Engineer: The target is nicotinate-nucleotide adenylyltransferase, an enzyme of NAD synthesis; the sequence may cover only one domain. The binder is a nanobody. Residues are numbered sequentially along each chain, not by an antibody scheme.
Target sequence: MRAVYPGSFNPPTIGHIAIVNSAIDHFGISELHLAISTVALGKEKLTVPSVADRVEILRRSLNQIPEASVLETRKQLIADIAEGYDLVILGADKWAQLHDLAFYKDQEHMTQCLRRLPKLAVAPRDGIAVPQEILLTVPEEINSISSSQVRRGKFEWMTKEAYEIGKDRGFWGIS
Starting nanobody: DVQLQASGGGSVQAGGSLRLSCVASQNISSFFGMGWYRQVPGSQRERVALIYRERIQYAGSVEGRFTISRDNAKNSIYLQMNNLKPEDSAVYYCRATYFYPYWGQGTQVTVSS

Modelled complex:
């Protein structure tokens, strides 16, 4: 089984790692790509950390997970990123994006994209409703972990590698 | 901080059996998944057997020959390997996960023709 997990990973968190391991174990995934888009929808000219920095840091954060690797892609839509995979793994932000018409040309475009999706697995997040049949079982402690909270000072939620590199290079406001 | 100690590797003739053991430094009932991987030189580690919550999964190449089990009281998982083949020769690693994967040191299994 080949799977893809699109996200910004800005920074990678212990929540992302738990989702990766839970998905690998649950579905028997042999190849899991964590996909970072080099052309982010709605985000232009972001420079720190750059896409290249995030790719490097994510790769280091995955060094203990043999099934997992990082994919750079120019694709922006989840349906395009997921093309050719058996499974797509979504966090809460990508789950919201998937159903947000603002990311599509129109309703017909969104409907066509949703129809192209392979099997879905969605990581839980506190306060987000997800159909039970696609809900990924993860450790409950991670339901409140987010990259946005890390960027606001919850540095204990970062991967060790992201914290060390981020501190050294001045990313994410680590002092 | 989780330490895993794997043991029970060795040399055996084809058709033989070995039992691998992996002892954890803390209570294994708190882990989401525990399992065995193997690696031959020049290749990635590949999954052999996994206990994930209440389910057991095997690689197709070992199904019916290998049995994974755990003993929560001894903080241990085991891999019983029967009818061993030369292609089963590898370094075997135990793994445990909650948030992070924790890896044991490898134990060598060598199966001669």
């Amino acid at each position: 089984m080949r799977a893809v997990y699109p996200g910004s990973f800005n920074p990678p968190t212990i929540g992302h790692i738990a989702i990766v391991n839970s998905a690998i174990d649950h579905f028997g995934i042999s190849e899991l790509h964590l996909a970072i888009s080099t052309v982010a929808l709605g985000k232009e000219k972001l420079t720190v950390p750059s896409v290249a920095d995030r790719v490097e840091i994510l790769r280091r954060s995955l060094n203990q997970i043999p099934e997992a690797s990082v994919l750079e892609t120019r694709k922006q839509l989840i349906a395009d990123i997921a093309e050719g995979y058996d499974l797509v793994i979504l966090g809460a932000d990508k789950w919201a994006q998937l159903h947000d018409l603002a990311f599509y040309k129109d309703q017909e475009h969104m409907t066509q994209c949703l129809r192209r999706l392979p099997k879905l697995a969605v990581a839980p997040r506190d306060g987000i409703a997800v159909p039970q049949e696609i809900l990924l079982t993860v450790p409950e402690e991670i339901n409140s972990i987010s990259s946005s909270q890390v960027r606001r000072g919850k540095f204990e939620w970062m991967t060790k590698e992201a914290y060390e590199i981020g501190k050294d290079r001045g990313f994410w406001g680590i002092s | 901080d989780v330490q895993l100690q794997a043991s029970g590797g060795g040399s055996v003739q084809a058709g033989g059996s070995l039992r691998l053991s992996c002892v954890a430094s803390q209570n294994i009932s708190s882990f989401f998944g525990m399992g065995w991987y193997r690696q031959v030189p020049g290749s990635q580690r590949e999954r052999v057997a996994l206990i994930y919550r209440e389910r057991i999964q095997y690689a197709g190449s070992v199904e019916g020959r290998f049995t994974i089990s755990r003993d929560n009281a001894k903080n241990s998982i085991y891999l019983q390997m029967n009818n061993l083949k030369p292609e089963d020769s590898a370094v075997y690693y135990c793994r445990a996960t909650y948030f992070y994967p924790y890896w044991g040191q490898g134990t060598q299994v060598t199966v001669s023709s």
Where does the nanobody sit?

Analyst: On a mostly helical patch. One part is the target's helix residues Ile14, Ala18, Asn21 and Asp25, running on to His26 and the Gly28-Ile29 loop. Beside it lie the loop from Gln64 to Glu67 and the stretch from Thr137 to Ile142. The patch mixes greasy surface with acidic residues: Asp25, Glu67 and Glu141.

In the starting design, binder Arg95 forms a salt bridge with target Asp25, and framework Arg47 forms one with Glu67. CDR3 residues Phe99 and Tyr100 cover the greasy helix face, while CDR1 and CDR2 reach Thr137, Asp25 and His26.

Structures and outcomes alike are computed, not measured: every effect on binding reported here comes from a computational interface score, not an experiment.

Engineer: Trial 1 combines two CDR2 mutations, Tyr52Gln and Arg55Tyr. What happens?

Analyst: The pair ranks far worse, so the starting design remains the running best. Tyr52 had lain against Asp25 and His26 and hydrogen-bonded to the backbone of Thr137; Arg55 had hydrogen-bonded to His26. The variant's placement is too uncertain to read new contacts. Losing the aromatic ring at 52 may matter, but the trial can't separate the two mutations.

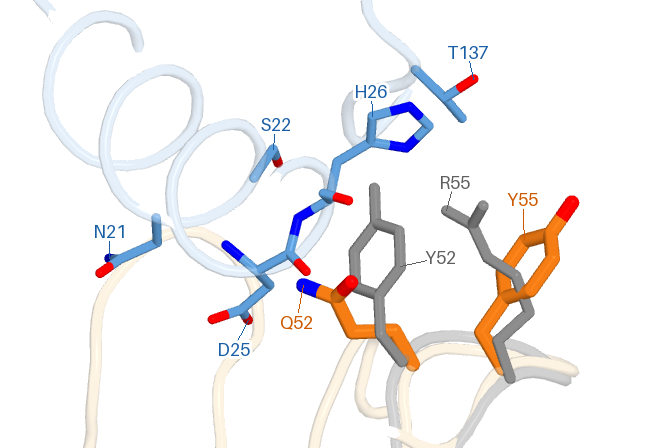
Tyr52Gln and Arg55Tyr laid onto the earlier design's pose, with old side chains gray, new ones orange, and target residues including Asp25, His26 and Thr137 blue. Here and below, any dashes link polar atoms that lie close in one sampled model; the text counts only contacts that most of the models share.

Engineer: Trial 2 pairs Phe32Met in CDR1 with Tyr100Leu in CDR3. How does that compare?

Analyst: It ranks better and becomes the running best. Met32 keeps the contacts Phe32 had with Thr137, Val138 and Pro139. Leu100 still rests against Ile17 but gives up Ile14. Elsewhere, Arg55 now hydrogen-bonds to the backbone of His26, while Arg53 and Pro101 each lose a contact. Flexible, greasy side chains plausibly suit this nonpolar surface, though the contact changes are mixed and the gain belongs to the pair.

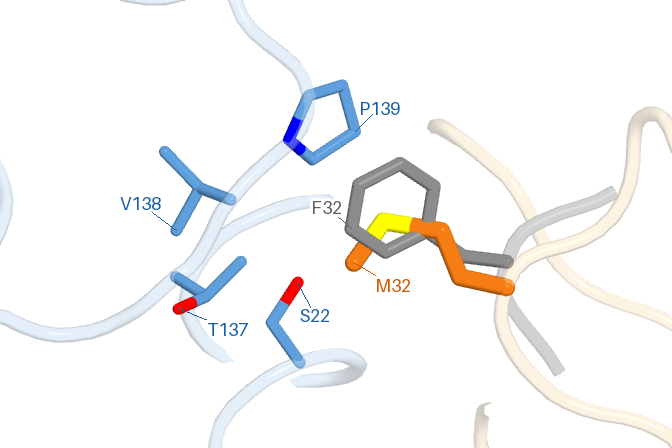
Phe32Met beside target residues Ser22, Thr137, Val138 and Pro139.

Engineer: Trial 3 applies Tyr52Arg in CDR2 and Leu100Ile in CDR3 to that new running best. The result?

Analyst: The modelled interface deteriorates badly, and the running best is unchanged. Before the mutations, Tyr52 covers Asp25 and His26, and Leu100 touches Ile17. Afterward the model settles on no dependable arrangement. An arginine near Asp25 sounds attractive on charge alone, but any such attraction apparently doesn't make up for what is lost. How much Leu100Ile contributes is unknown.

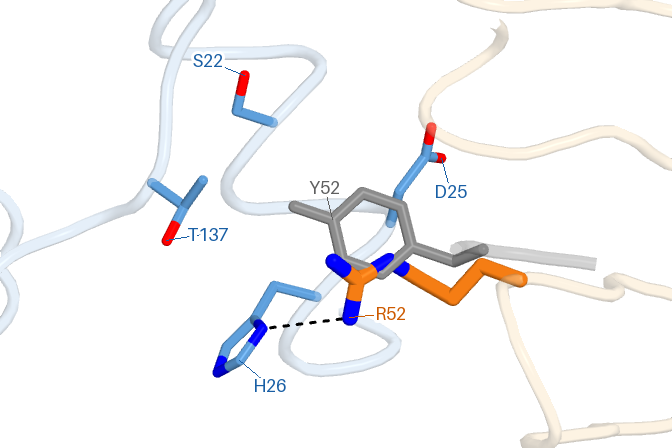
Tyr52Arg beside target residues Ser22, Asp25, His26 and Thr137.

Engineer: Trial 4 is a single CDR2 mutation, Arg53Tyr. What does it do?

Analyst: It is predicted to weaken binding by a large margin, so it isn't carried forward. That is surprising from the contacts, because Arg53 makes only slight contact with Thr137 in the running best. The variant has no reliable pose, and the old contacts don't explain the size of the drop.

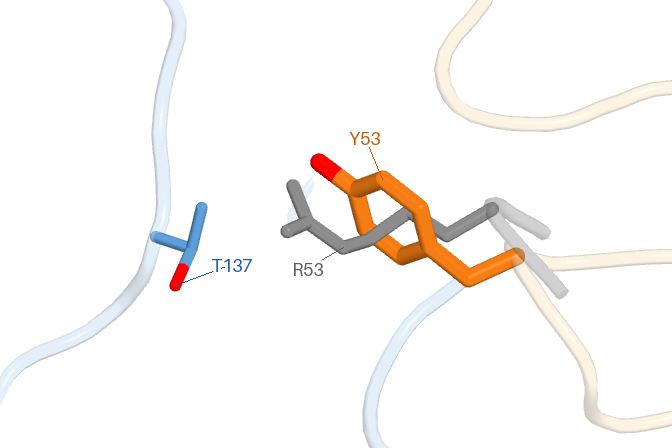
Arg53Tyr beside target residue Thr137.

Engineer: Trial 5 is Gly33Ser, in CDR1. Does the small hydroxyl-bearing side chain change anything?

Analyst: Yes, the variant is predicted to bind more tightly, and it becomes the running best. Gly33 only grazes Asp25, whereas Ser33 rests against it and hydrogen-bonds to it. A small polar group facing an acidic residue is a reasonable explanation, and since this mutation stands alone, the predicted gain is its own.

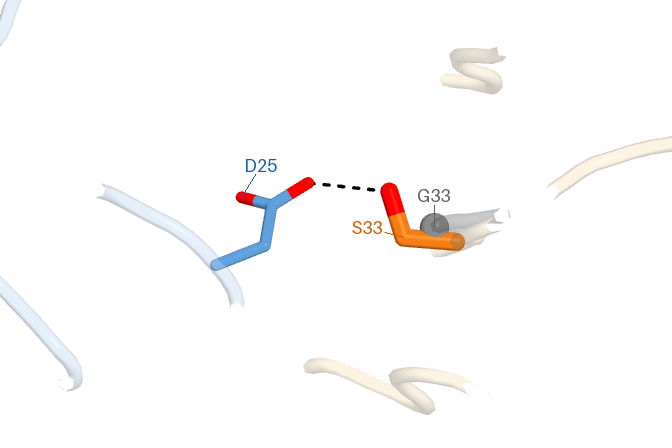
Gly33Ser beside target residue Asp25.

Engineer: Trial 6 returns to CDR2 with Tyr52Thr by itself. Where does it rank?

Analyst: Far worse than the running best, which stays in place. Tyr52's contacts with Asp25 and His26 disappear, and Thr52 holds no lasting contact with the target. Met32 also loses Val138, and Gln57 loses its hydrogen bond to the backbone of Asp25. Threonine is probably too small to replace the tyrosine ring, and here no second mutation clouds the comparison.

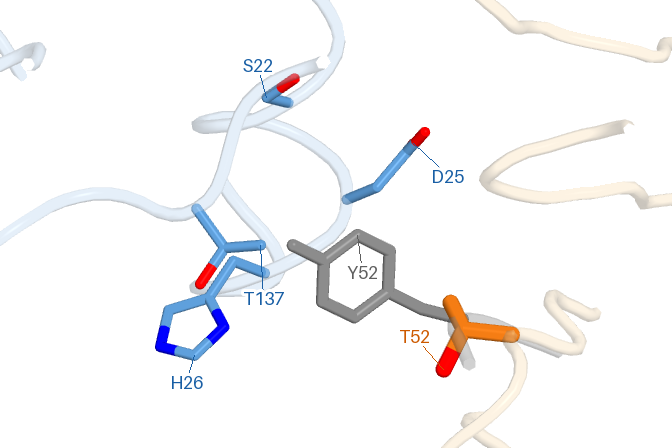
Tyr52Thr beside target residues Ser22, Asp25, His26 and Thr137.

Engineer: Trial 7 changes two CDR2 positions, Leu50Phe and Tyr52Pro. How does it fare?

Analyst: Predicted binding is much weaker, and the running best holds. Leu50 had touched Asp25, and Tyr52 had covered Asp25 and His26. The model gives no trustworthy pose for the variant. Proline lacks the aromatic ring at 52, which may account for part of the loss, but Leu50Phe could contribute too.

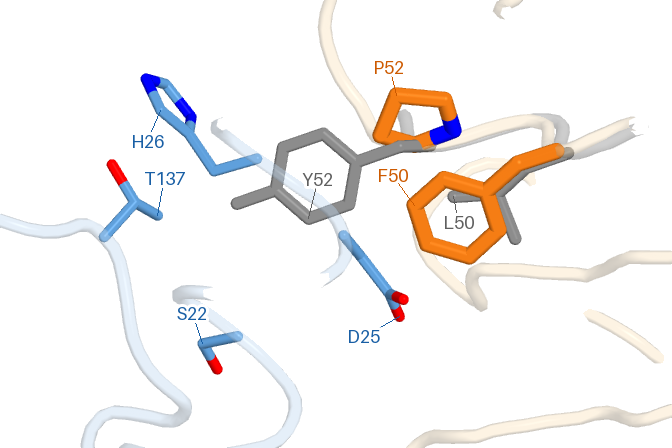
Leu50Phe and Tyr52Pro laid onto the earlier design's pose, near target residues Ser22, Asp25, His26 and Thr137.

Engineer: Trial 8 joins Ile28Val in CDR1 with Phe99Ile in CDR3. What is the outcome?

Analyst: The modelled interface improves, and this design becomes the running best. Phe99 had touched Pro139, Glu141 and Ile142, with its backbone hydrogen-bonded to Asn21. Ile99 gives up that bond and Glu141, but reaches Ile14 and Ala18 while keeping Pro139 and Ile142. Leu100 also regains Ile14, and framework Gln44 meets Pro66. A compact greasy side chain seems to suit this patch. Residue 28 has no lasting target contact either way, but the trial alone doesn't divide the credit.

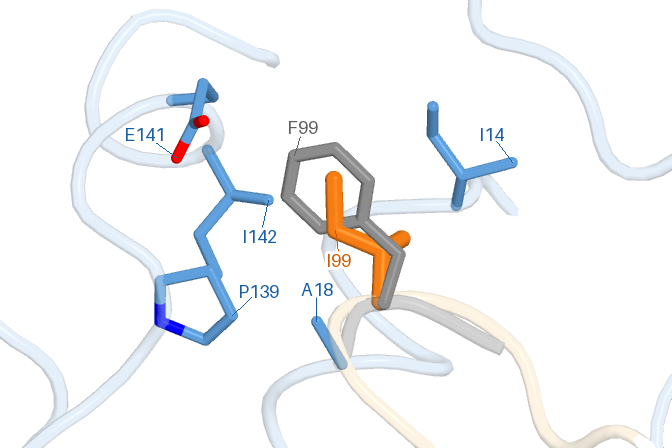
Phe99Ile beside target residues Ile14, Ala18, Pro139, Glu141 and Ile142.

Engineer: Trial 9 brings together Ser33Asn in CDR1 and Leu50Phe in CDR2. And the ranking?

Analyst: Far worse; the running best stands. Oddly, the mutated positions keep their contacts: Asn33 still hydrogen-bonds to Asp25, and Phe50 still touches it. The visible change is at framework Arg47, which loses its hold on Gly28 and Ile29 and hydrogen-bonds to the backbone of Ile24 instead. The larger side chains may push the binder out of place, but neither can be singled out.

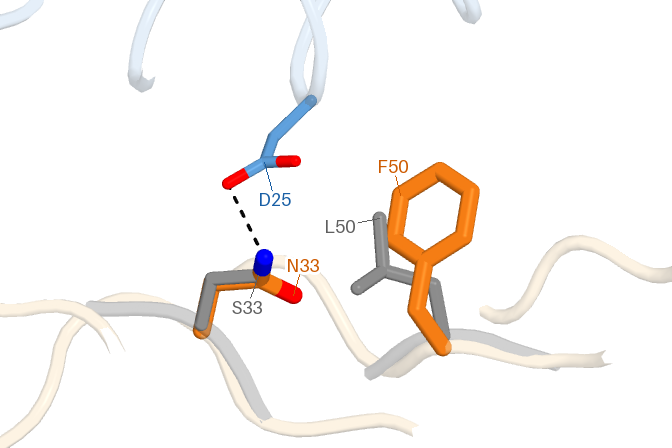
Ser33Asn and Leu50Phe beside target residue Asp25.

Engineer: Trial 10 is Tyr52Lys alone. Does a long, positively charged chain work there?

Analyst: It ranks worse, so Tyr52 stays. Lys52 makes only faint contact with Ser22, Asp25, His26 and Thr137, and Arg53 loses its hydrogen bond to Thr137. Lysine has the charge to attract Asp25 but no ring to cover Asp25 and His26, which probably explains the predicted loss.

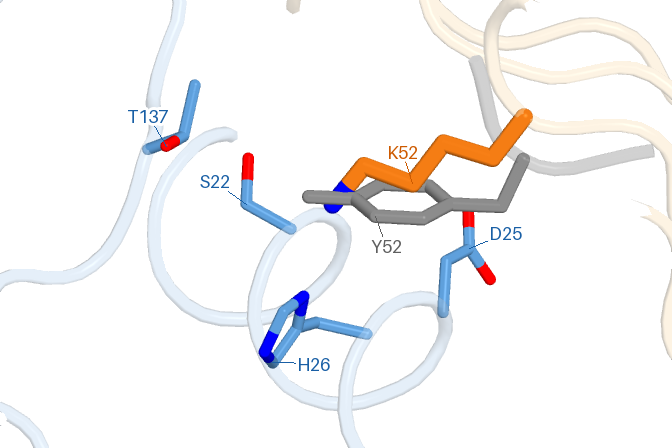
Tyr52Lys beside target residues Ser22, Asp25, His26 and Thr137.

Engineer: Trial 11 makes two CDR3 mutations, Arg95Tyr and Ile99Ser. What follows?

Analyst: A large predicted loss of binding, with the running best retained. The nanobody moves to a different pose, where Tyr95 meets target Leu101 and Ser99 meets Ile128. Gone are Arg95's salt bridge with Asp25 and Ile99's greasy contacts. Losing a charge pair and a nonpolar anchor together could well unseat the binder, though their shares can't be separated.

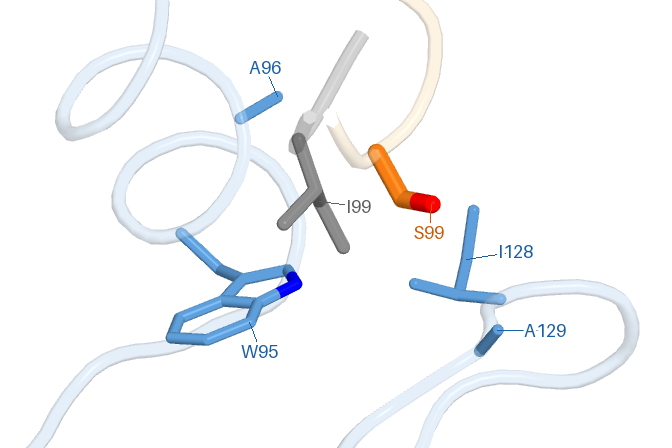
Arg95Tyr and Ile99Ser, with the old binder laid onto the new pose; Ile99Ser is shown near target residues Trp95, Ala96, Ile128 and Ala129.

Engineer: Trial 12 is Ile99Tyr in CDR3. How does it compare?

Analyst: It is predicted to bind more weakly and isn't kept. Tyr99 touches Glu141 and its backbone hydrogen-bonds to Asn21, yet it loses Ile14 and Ala18. Leu100 loses Ile14 as well. The bulky ring appears to suit the greasy helix face less well than isoleucine does.

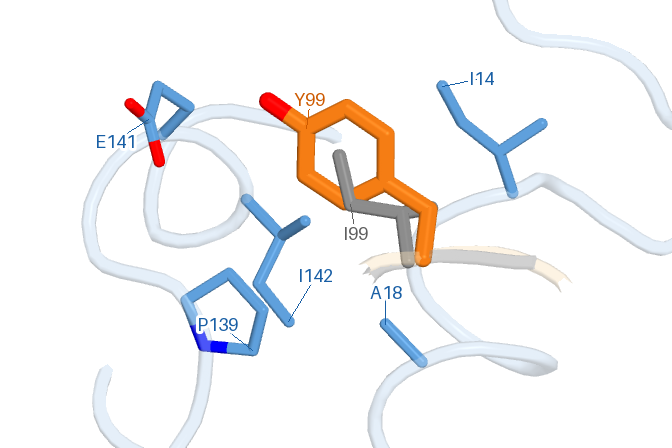
Ile99Tyr beside target residues Ile14, Ala18, Pro139, Glu141 and Ile142.

Engineer: Trial 13 pairs Met34Ile in CDR1 with Ile99Phe in CDR3. Any change in rank?

Analyst: Down: the pair ranks worse, and the running best remains. Phe99 swaps Ile14 and Ala18 for Glu141 and a backbone hydrogen bond to Asn21. Leu100 loses Ile14, and Arg53 its hydrogen bond to Thr137. Residue 34 has no lasting target contact before or after, so the contacts point toward the ring at 99, without proving it.

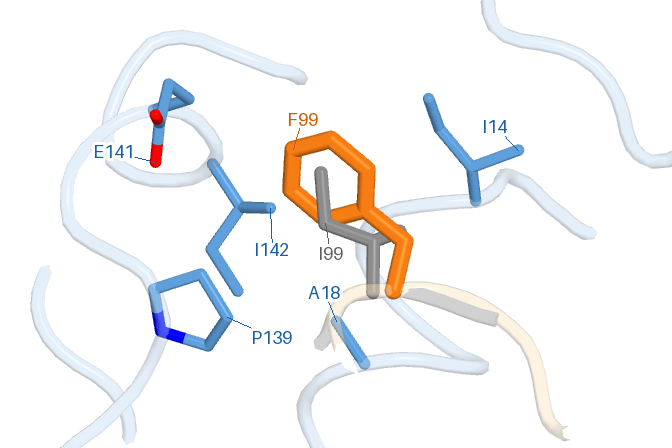
Ile99Phe beside target residues Ile14, Ala18, Pro139, Glu141 and Ile142.

Engineer: Trial 14 sets Met32Phe in CDR1 alongside Ile99Phe in CDR3. What do the predictions say?

Analyst: The modelled interface deteriorates sharply, so neither mutation is carried forward. Phe32 adds Thr137 to its contacts with Val138 and Pro139, and Tyr52 gains a hydrogen bond to the backbone of Thr137. Against that, Phe99 and Leu100 both lose Ile14, and Ser33 no longer rests against Asp25. Two bulky rings may fit poorly together here, but the contacts don't fully explain so large a drop.

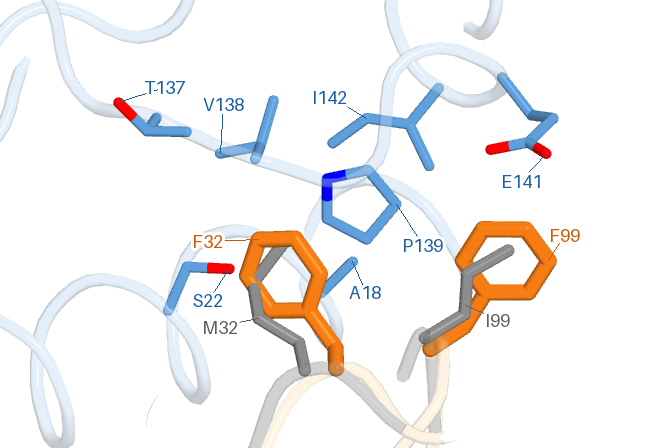
Met32Phe and Ile99Phe beside target residues including Ala18, Thr137, Val138, Pro139 and Ile142.

Engineer: Trial 15 takes Leu50Glu in CDR2 with Pro101Gln in CDR3. Where does that land?

Analyst: Much lower than the running best, which is unchanged. Leu50 had touched Asp25, and Pro101 had made light contact with Ile17, Asn21, Gln64 and Ile65. No pose for the variant can be relied on. Glutamate near Asp25 would set like charges against each other, a likely problem, though Pro101Gln may also contribute.

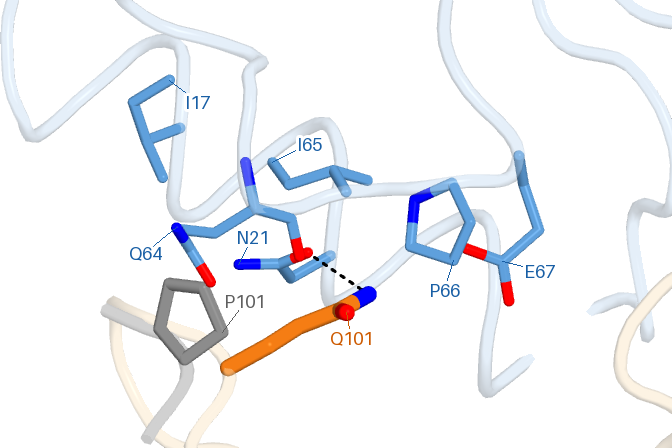
Pro101Gln beside target residues including Ile17, Asn21, Gln64 and Ile65.

Engineer: Trial 16 tests Ile99Phe with nothing else changed. What does it show?

Analyst: This one ranks worse too, and Ile99 stays. Phe99 again loses Ile14 and Ala18 while gaining Glu141 and a backbone hydrogen bond to Asn21; Leu100 loses Ile14, and Arg53 its hydrogen bond to Thr137. With no partner mutation, this ties the predicted advantage to isoleucine at 99. It also sheds light on trial 14: adding Met32Phe to Ile99Phe makes the predicted loss larger, which favors Met32.

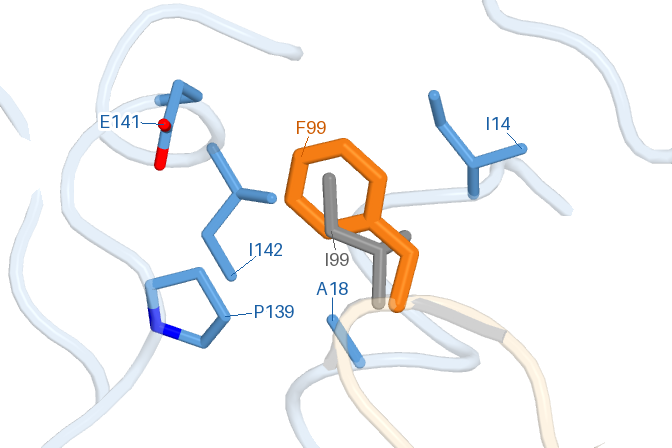
Ile99Phe beside target residues Ile14, Ala18, Pro139, Glu141 and Ile142.

Engineer: Trial 17 couples Tyr52Asn in CDR2 with Ile99Leu in CDR3. How does the pair do?

Analyst: Binding is predicted to weaken, and the running best stays put. Asn52 makes only marginal contact with Asp25 and His26. Leu99 keeps Pro139 and forms a backbone-to-backbone hydrogen bond with Ala18, but loses Ile14 and Ile142. Glu54 gains a hydrogen bond to His26, while Arg53 loses Thr137. The missing ring at 52 is a plausible cause, but Leu99 can't be judged separately.

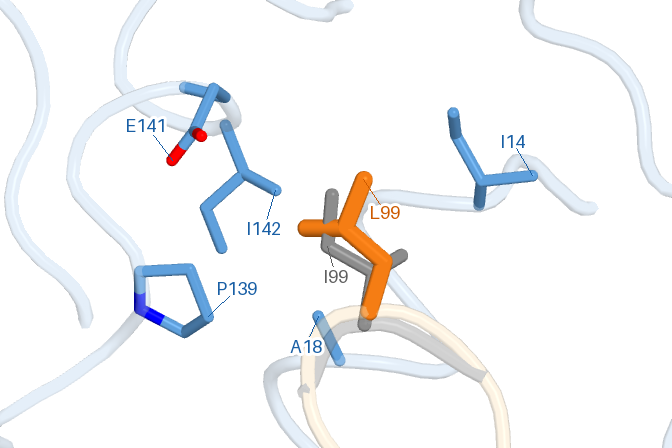
Ile99Leu beside target residues Ile14, Ala18, Pro139, Glu141 and Ile142.

Engineer: Which design ends up best overall?

Analyst: The one from trial 8, carrying Ile28Val, Phe32Met, Gly33Ser, Phe99Ile and Tyr100Leu. It ranks far better than the starting design, and its modelled pose is confident, though whether it really binds is unknown.
Final nanobody: DVQLQASGGGSVQAGGSLRLSCVASQNVSSFMSMGWYRQVPGSQRERVALIYRERIQYAGSVEGRFTISRDNAKNSIYLQMNNLKPEDSAVYYCRATYILPYWGQGTQVTVSS

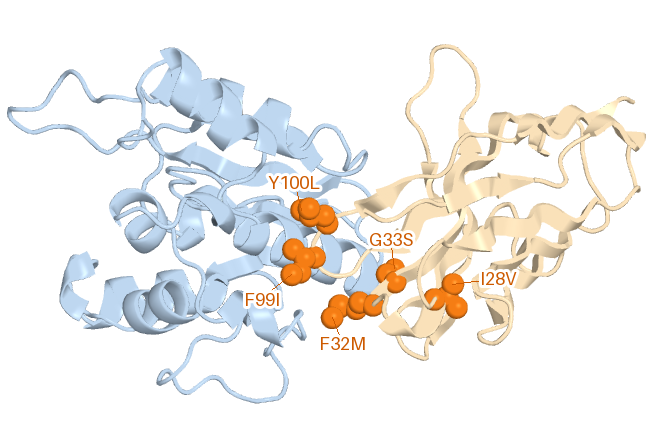
The whole final complex, with the target pale blue, the binder pale orange, and the side chains that differ from the start shown as orange spheres.

Engineer: So what does this target want from a binder?

Analyst: The predictions favor matching each part of the patch with its own chemistry.

At 52, keep tyrosine, whose ring covers Asp25 and His26. Threonine and lysine each rank worse alone, and glutamine, arginine, proline and asparagine do so in combinations. Positive charge is no substitute for the ring.

At 99, use isoleucine against Ile14, Ala18, Pro139 and Ile142. Phenylalanine and tyrosine rank worse alone; serine and leucine were tried only alongside other mutations. At 100, leucine arrived in a winning pair, so its own value is unproven. Methionine at 32 looks preferable to phenylalanine, on indirect evidence.

Near Asp25, serine at 33 is favored over glycine. Leucine at 50 is the safer choice, since phenylalanine and glutamate there appear only in losing pairs. Arg95 offers Asp25 an opposite charge, and its one replacement, also in a pair, goes with a large loss and a shifted pose. Keep Arg53 too, even though its contacts don't explain why tyrosine fares so badly.

The framework matters as well: Arg47 pairs with Glu67, while Tyr37 and Trp103 cover the loop around Pro66. None of these three was mutated, so keeping them is a sensible default, not a tested rule.

What to avoid, then, is losing the ring at 52, putting a bulky ring at 99, or adding negative charge beside Asp25, with that last caution resting on a single paired trial.